User: A tryptophan sits in a helix at the site in question on UreE, a urease accessory protein from Weeksellaceae. Here is the target, possibly one domain of the protein: MENQLVIIDEIQSKTEEVENILDQLTIEWFEIRKQKITRKTTAGLTLELRLQTKNEWQNGDRLFHENKLIALVYIKPCLCIQFSAKSKSDAADFCYFVGNRHLPIYWKNDDDNQLLLPYDGRMYEQLLTRYQDKIQLVEAQLISEFLLKNLVKN

And the starting minibinder: SDELERRLEAALAALEADPDAHEYLIGNIRYFLREIRAPGKNTPEMREALRIAIDYLRRQYGV

Backbone model:
């Protein structure tokens, strides 16, 4: 019974309503475009998921089987390069520098002037050299709602 | 130095043997190995950053 595979047949985006379900399917930030995932939830239930019409898995995606909410997608916190801007000018310079390298940039929180990108060894070396004490390694959750490119249009 | 390189080699071997391992993880570890082996690039700052990243990988992925 517990070894049985549950096939998720419907995915719905996060809503404003609080969900009662506590079970979570954990994925990595670099797996958000993976078409098929077979994985155990926190409670030990094995799920098979497929991207349907979505482009990516998103934190809080609601996973259904036969109209029952089974679990929520949880994007696991990961090692990140954090930039601590001291001014809007700092943040603009950082974004311009990183933007020429096609790496995603996220806000850590909407109001802290702290920017995140997933750890990349080559980028970390370049950023540490350029920005010194404004660069720190932290663990954080990368959430699509805070992706900077979605907030800044050409 | 030898210990850090040995850890990275072990992590890389484990990930390359895992058919589900993601290129992001493999690519970063290959980069780290290249950096600590390159003359003039093995600085105390780079070594500490690599130690942090390796410790993270061990906690999260068991490598």

What is the evidence for judging its mutations?

Expert: Every structure and binding change here is a computational prediction, and none is an observation. Each step is compared with the incumbent, the best design so far. That is initially the starting binder, which has no reliable placement on the target.

User: With methionine in place of the binder's His22, does it become less sticky toward the target?

Expert: Yes, less sticky, by prediction. Neither version of this loop yields a dependable complex, so contacts cannot explain the loss.

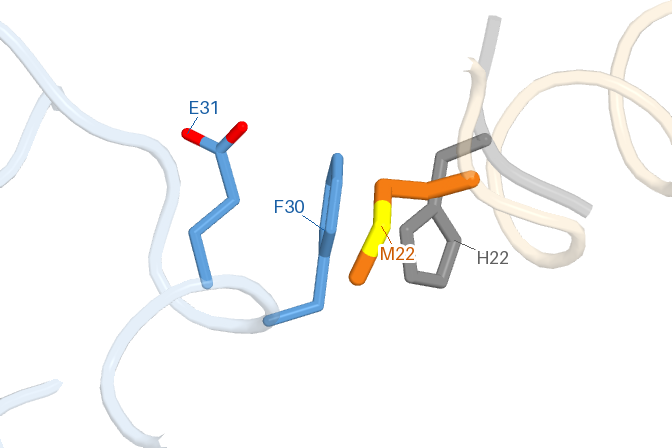
Methionine in place of His22, near target Phe30 and Glu31, with the old side chain gray, the new orange and target residues blue, as in every close-up. Dashes in these pictures mark polar contacts in a single prediction; only those that persist from model to model count as bonds in the text.

User: Classify the effect of methionine in place of Gln60: increased, decreased or unchanged binding?

Expert: Essentially unchanged, as computed. Trading an amide for a greasy side chain in the third helix leaves the placement uncertain, and Gln60 stays.

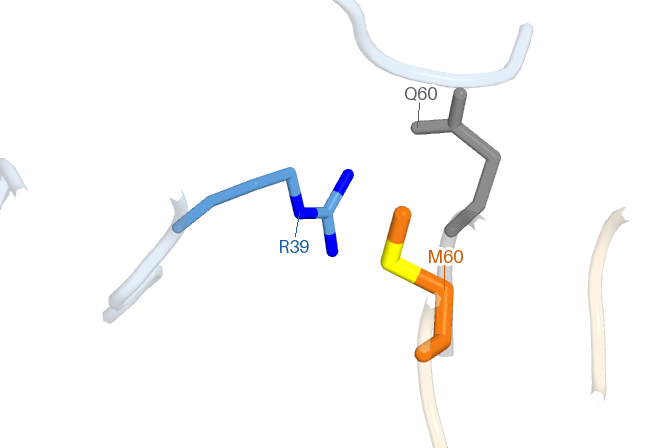
Methionine in place of Gln60, near target Arg39, with the old binder overlaid on the new pose.

User: Do glutamine in place of Tyr56 and phenylalanine in place of Tyr61 together reduce affinity?

Expert: Yes, predicted affinity decreases. The third helix loses a ring at one position and a hydroxyl at the other, but the complex is unresolved and neither mutation can be singled out.

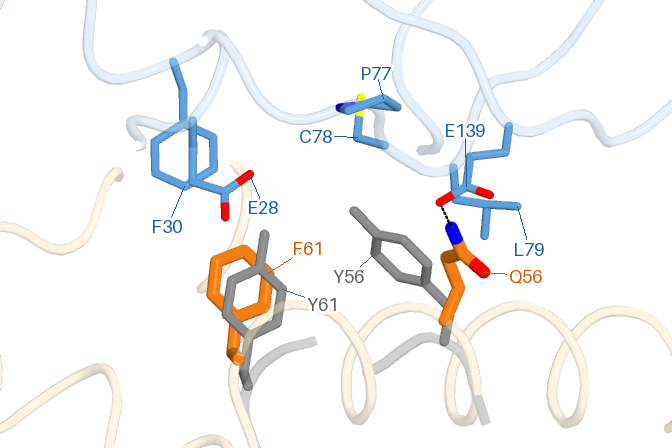
Glutamine in place of Tyr56 and phenylalanine in place of Tyr61, with target Glu28, Cys78, Leu79 and Glu139.

User: What would you expect from arginine in place of the binder's Asn28?

Expert: Expect weaker binding, likely. This puts a long, positive side chain in the second helix, with no trustworthy geometry to show why it fares worse.

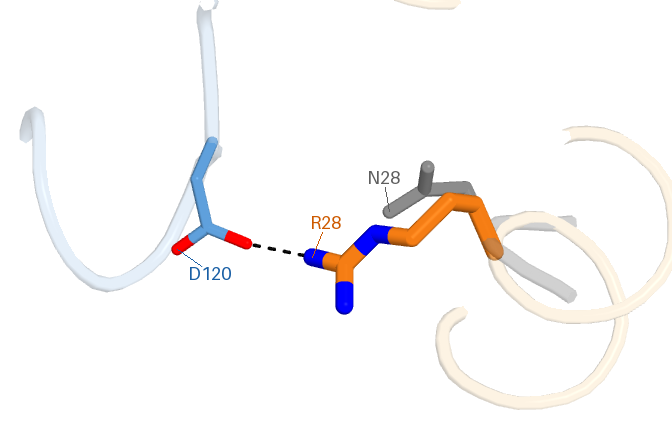
Arginine in place of Asn28, near target Asp120, with the old binder overlaid on the new pose.

User: Does histidine in place of Asn28 make the binder less sticky?

Expert: Yes, it is modelled as less sticky. Both replacements are bulkier than asparagine, which may matter, though the binder still has no settled position. Asn28 stays.

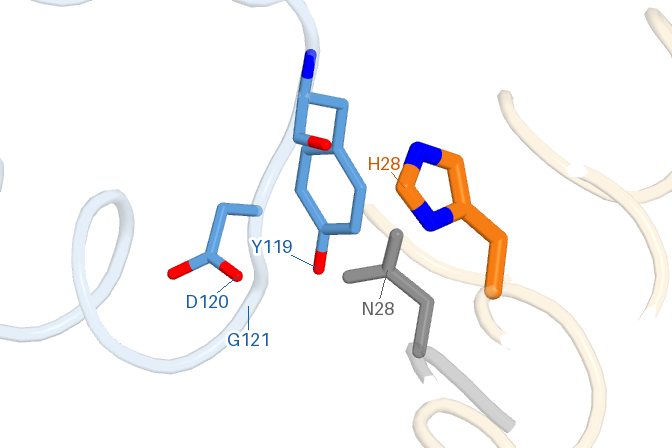
Histidine in place of Asn28, beside target Tyr119, Asp120 and Gly121.

User: How would you classify asparagine in place of Tyr56?

Expert: Predicted binding is decreased. With Tyr61 intact, removing this ring is costly by itself, though there are no reliable contacts to interpret. The starting design remains the incumbent.

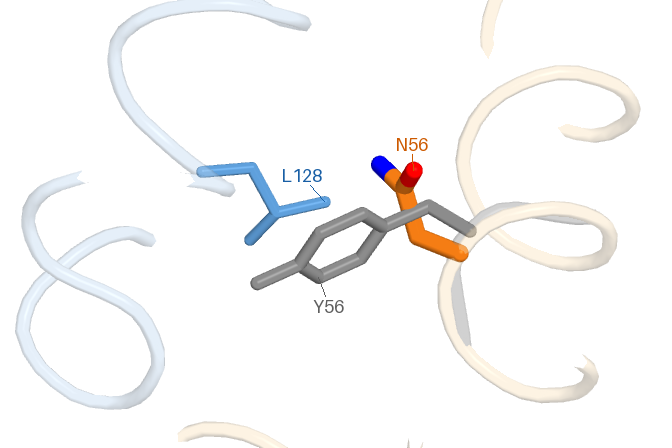
Asparagine in place of Tyr56, near target Leu128, with the old binder overlaid on the new pose.

User: Do valine in place of Phe32 and arginine in place of Ala49 reduce affinity?

Expert: No, computed affinity rises sharply, and both enter the incumbent. A credible complex appears, with Arg49, in the third helix, lying against the target's Tyr124 and Leu128. Val32, in the second helix, makes no lasting target contact. Arginine's long stem plausibly reaches a surface that alanine cannot, but this step cannot divide the credit.

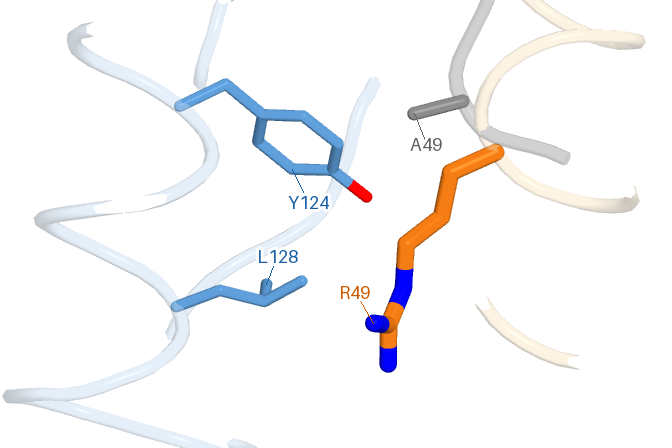
Arginine in place of Ala49, against target Tyr124 and Leu128.

User: What should I expect from arginine in place of Lys41?

Expert: Expect roughly unchanged binding. The loop lysine only grazes the target's Glu125, while arginine forms a salt bridge with it. Perhaps water competes too well for these charges to give a net gain. Lys41 stays.

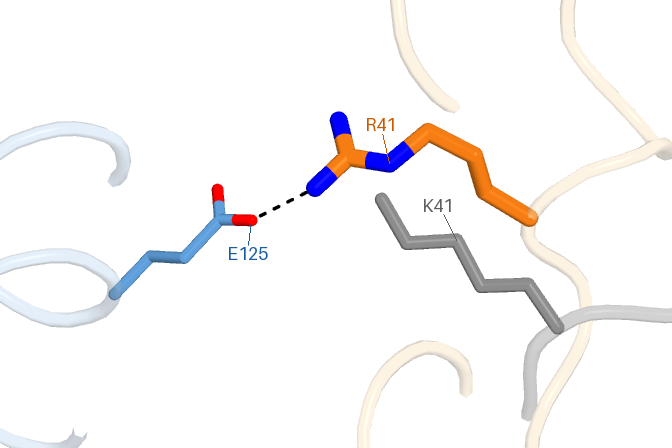
Arginine in place of Lys41, with target Glu125.

User: With tryptophan in place of Arg49, is the binder less sticky?

Expert: Yes, the prediction is less sticky, so arginine stays. Tryptophan keeps the contact with the target's Tyr124 and trades Leu128 for Tyr119. A rigid, bulky ring may fit here less well than a flexible side chain with a polar tip.

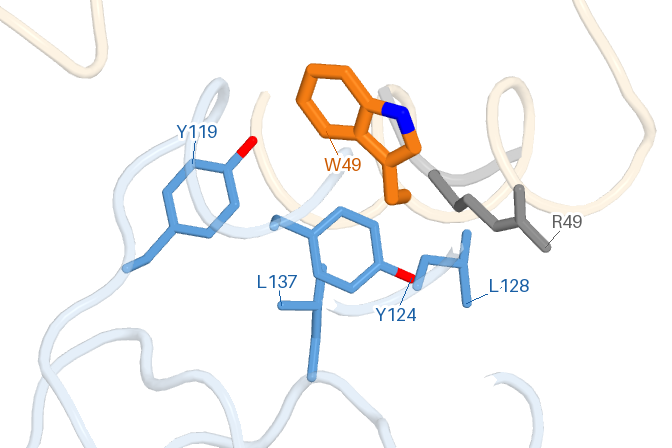
Tryptophan in place of Arg49, among target Tyr119, Tyr124, Leu128 and Leu137.

User: Classify the effect of lysine in place of Glu35.

Expert: About unchanged, in the model. Glu35, in the second helix, sits near the like-charged Glu125 of the target. Lysine turns that into a salt bridge, and the binder's Tyr31 comes to rest against Glu125. These favorable-looking changes bring no net benefit, and the mutation is dropped.

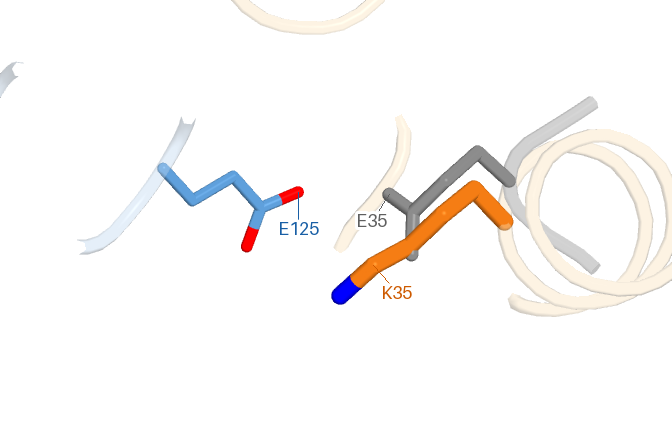
Lysine in place of Glu35, with target Glu125.

User: Does lysine in place of Arg59 reduce affinity?

Expert: No, predicted affinity increases, and Lys59 joins the incumbent. Either residue bridges from the third helix to the target's Glu139. Meanwhile, the binder's Tyr24 loses touch with target Cys78, and its Tyr31 loses a hydrogen bond to target Glu125. The contacts do not account for the gain.

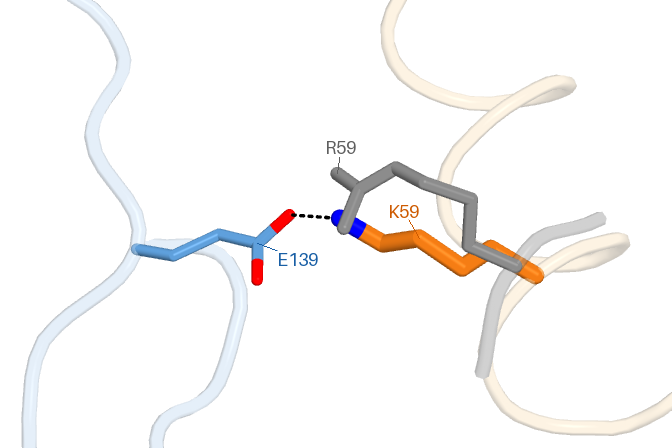
Lysine in place of Arg59, with target Glu139.

User: What would you expect from alanine in place of Arg49?

Expert: Expect much weaker binding. In the incumbent, arginine touches the target's Tyr124 and Leu128 and forms a salt bridge with Glu125. Alanine retains only Tyr124, and the binder's His22 parts from target Trp29. Since Val32 is still present, this isolates position 49 as important, probably through its reach. Arginine stays.

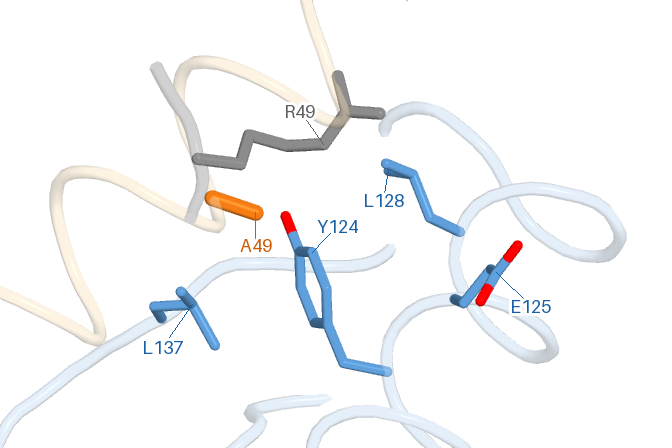
Alanine in place of Arg49, with target Tyr124, Glu125, Leu128 and Leu137.

User: With Lys59 present, does lysine in place of Glu35 make the binder less sticky?

Expert: Yes, this time it is computed to be less sticky. Glu35 has no persistent partner here, whereas lysine pairs with the target's Glu125, to which the binder's Tyr31 also hydrogen-bonds. But the binder's Tyr24 shifts its backbone partner from target Leu79 to Tyr119, its Asn28 shifts from Tyr119 to Gly121, and its His22 leaves Trp29. That rearrangement may cost more than the bridge earns. Glu35 stays.

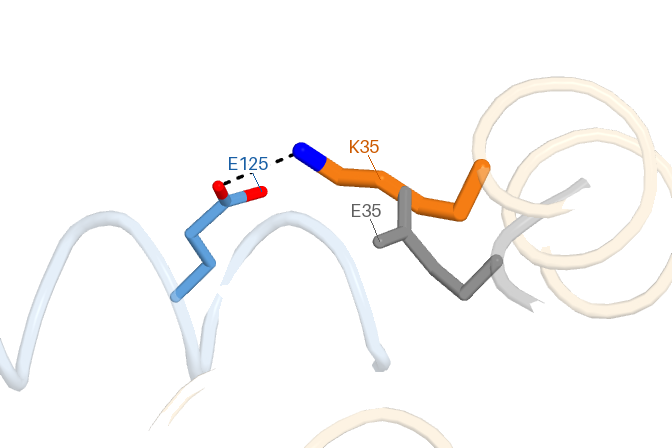
Lysine in place of Glu35 in the Lys59 design, with target Glu125.

User: How do you classify alanine in place of Leu25?

Expert: Modelled binding is decreased. Leucine, in the second helix, leans on the target's Phe30, which alanine cannot reach. The binder shifts: its Tyr24 and Tyr31 gain contacts, but its His22 and Asn28 lose target Trp29 and Tyr119, respectively. Leu25 seems to steady this end of the interface, and it stays.

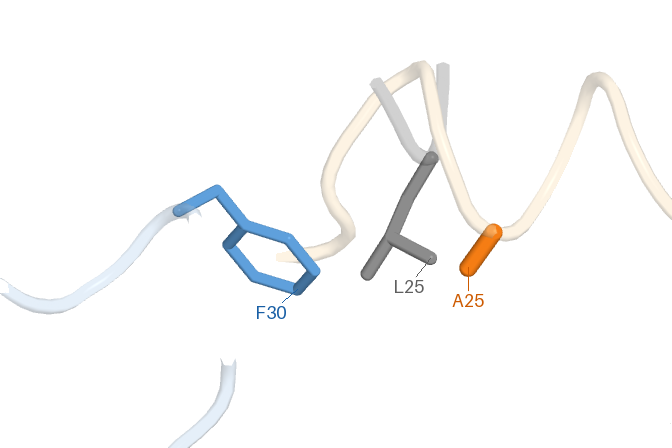
Alanine in place of Leu25, with target Phe30.

User: Does leucine in place of Tyr24 reduce affinity?

Expert: Yes, predicted affinity falls steeply. From the second helix, tyrosine nestles among the target's Trp29, Phe30, Pro118 and Tyr119 and hydrogen-bonds to the Leu79 backbone. Leucine touches only Trp29 and Pro104. The binder moves, gaining contacts around target Gly121 and Glu125, while its Tyr56 and Lys59 lose target Glu139. Hydrophobicity alone appears insufficient, and tyrosine stays.

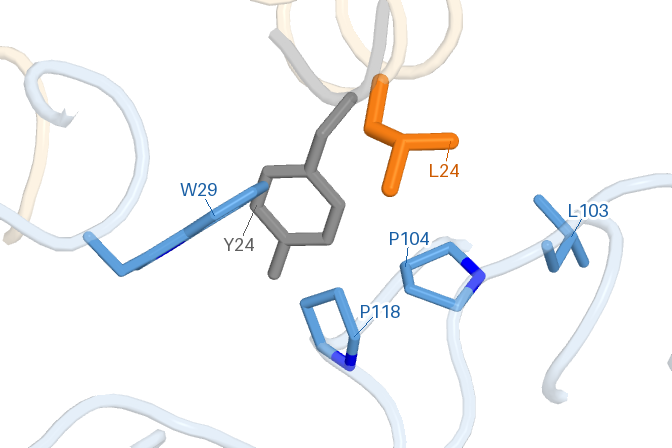
Leucine in place of Tyr24, with target Trp29, Leu103, Pro104 and Pro118, and the old binder overlaid on the new pose.

User: What do you expect from aspartate in place of Asn28?

Expert: Expect far weaker binding. Asparagine rests against the target's Tyr119 and hydrogen-bonds to its backbone; with aspartate, the complex is no longer reliably placed. Aspartate has a similar shape but cannot donate a hydrogen bond, and it brings negative charge near target Asp120. Given the arginine and histidine results, a small neutral amide seems the best fit, and it stays.

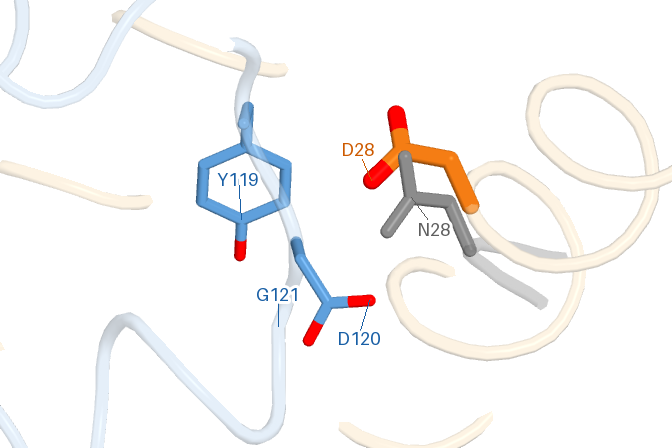
Aspartate in place of Asn28, beside target Tyr119, Asp120 and Gly121.

User: With glutamine in place of Arg49, does the binder become less sticky?

Expert: No, it is predicted to become stickier, and Gln49 enters the incumbent. It gives up the target's Leu128 and the Glu125 salt bridge, keeps Tyr124, and settles against Tyr119 and Leu137, hydrogen-bonding to Tyr119. The binder's Tyr31 now touches and hydrogen-bonds to Glu125, though its Glu35 approaches that like charge. Across all the variants, position 49 seems to favor reach, flexibility and a polar tip, without needing charge.

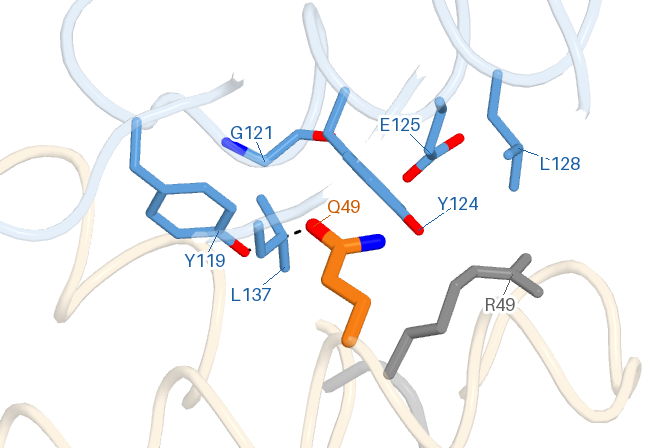
Glutamine in place of Arg49, among target Tyr119, Tyr124, Glu125 and Leu137.

User: Classify the effect of asparagine in place of Tyr24.

Expert: Greatly decreased, as computed. Asparagine keeps the target's Trp29 and hydrogen-bonds to the Tyr119 backbone, but loses Phe30, Cys78, Pro118 and the Leu79 backbone bond. Neither a greasy nor a polar substitute matches tyrosine, suggesting that its broad ring, and perhaps its far-reaching hydroxyl, suit this spot. Tyr24 stays.

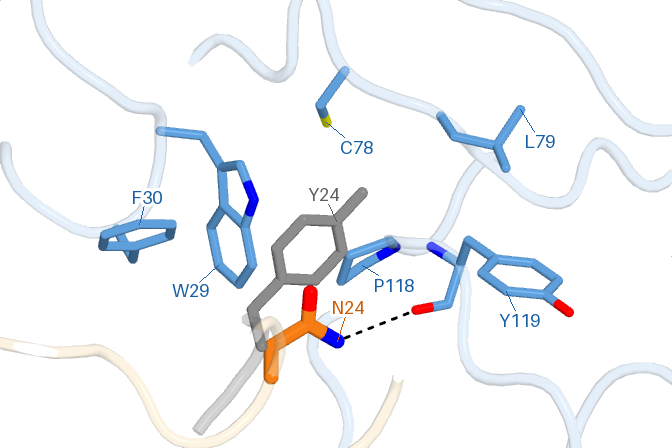
Asparagine in place of Tyr24, with target Trp29, Phe30, Cys78, Leu79, Pro118 and Tyr119.

User: Does arginine in place of Glu45 reduce affinity?

Expert: No, modelled affinity seems steady. Both residues reach from the third helix to the target's Leu128. Arginine adds hydrogen bonds to Tyr124 and the Ile135 backbone, which may merely replace bonds to water. Glu45 stays.

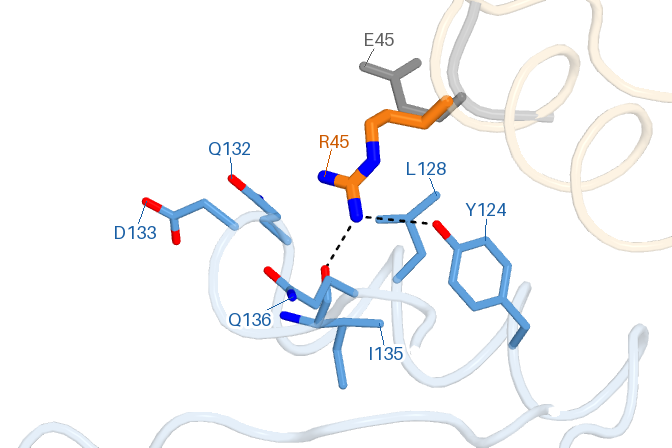
Arginine in place of Glu45, with target Tyr124, Leu128 and Ile135.

User: Which design comes out best overall?

Expert: The one with valine in place of Phe32, glutamine in place of Ala49 and lysine in place of Arg59. It has a confidently modelled interface and far better predicted binding than the start: SDELERRLEAALAALEADPDAHEYLIGNIRYVLREIRAPGKNTPEMREQLRIAIDYLRKQYGV

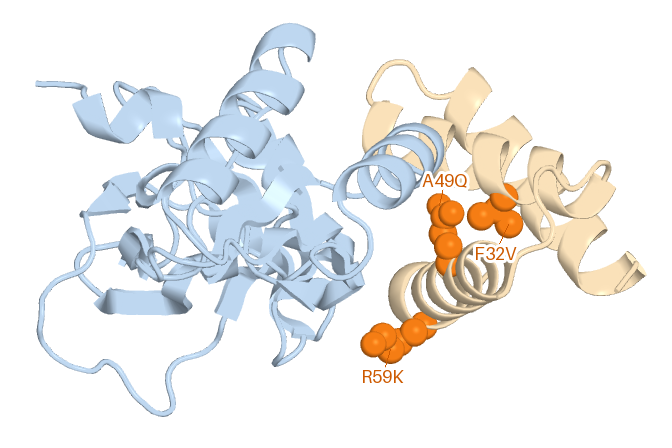
The final complex, with the target pale blue, the binder pale orange and the side chains that differ from the start as orange spheres.

User: So what does this target want from a binder?

Expert: The predictions favor two helices covering its aromatic surface. On the binder's second helix, they favor tyrosine at 24, spanning target Trp29, Phe30, Pro118 and Tyr119 and bonding to the Leu79 backbone. Leucine at 25 covers target Phe30, helped by the loop's His22, and a neutral asparagine at 28 sits against target Tyr119.

On the third helix, they favor glutamine at 49, among target Tyr119, Tyr124 and Leu137; tyrosine at 56, over target Cys78, Leu79 and Glu139; and lysine at 59, paired with Glu139. The binder's Tyr31, Met46 and Ile52 also line the interface but are not varied, and Val32's own contribution is unknown.

The predictions argue against shrinking the binder's Tyr24, Leu25 or Tyr56, putting charge or bulk at 28, or using alanine or tryptophan at 49. Extra salt bridges to target Glu125 from positions 35 or 41 bring no computed gain, so a close fit around the aromatic residues looks more valuable than added charge pairs.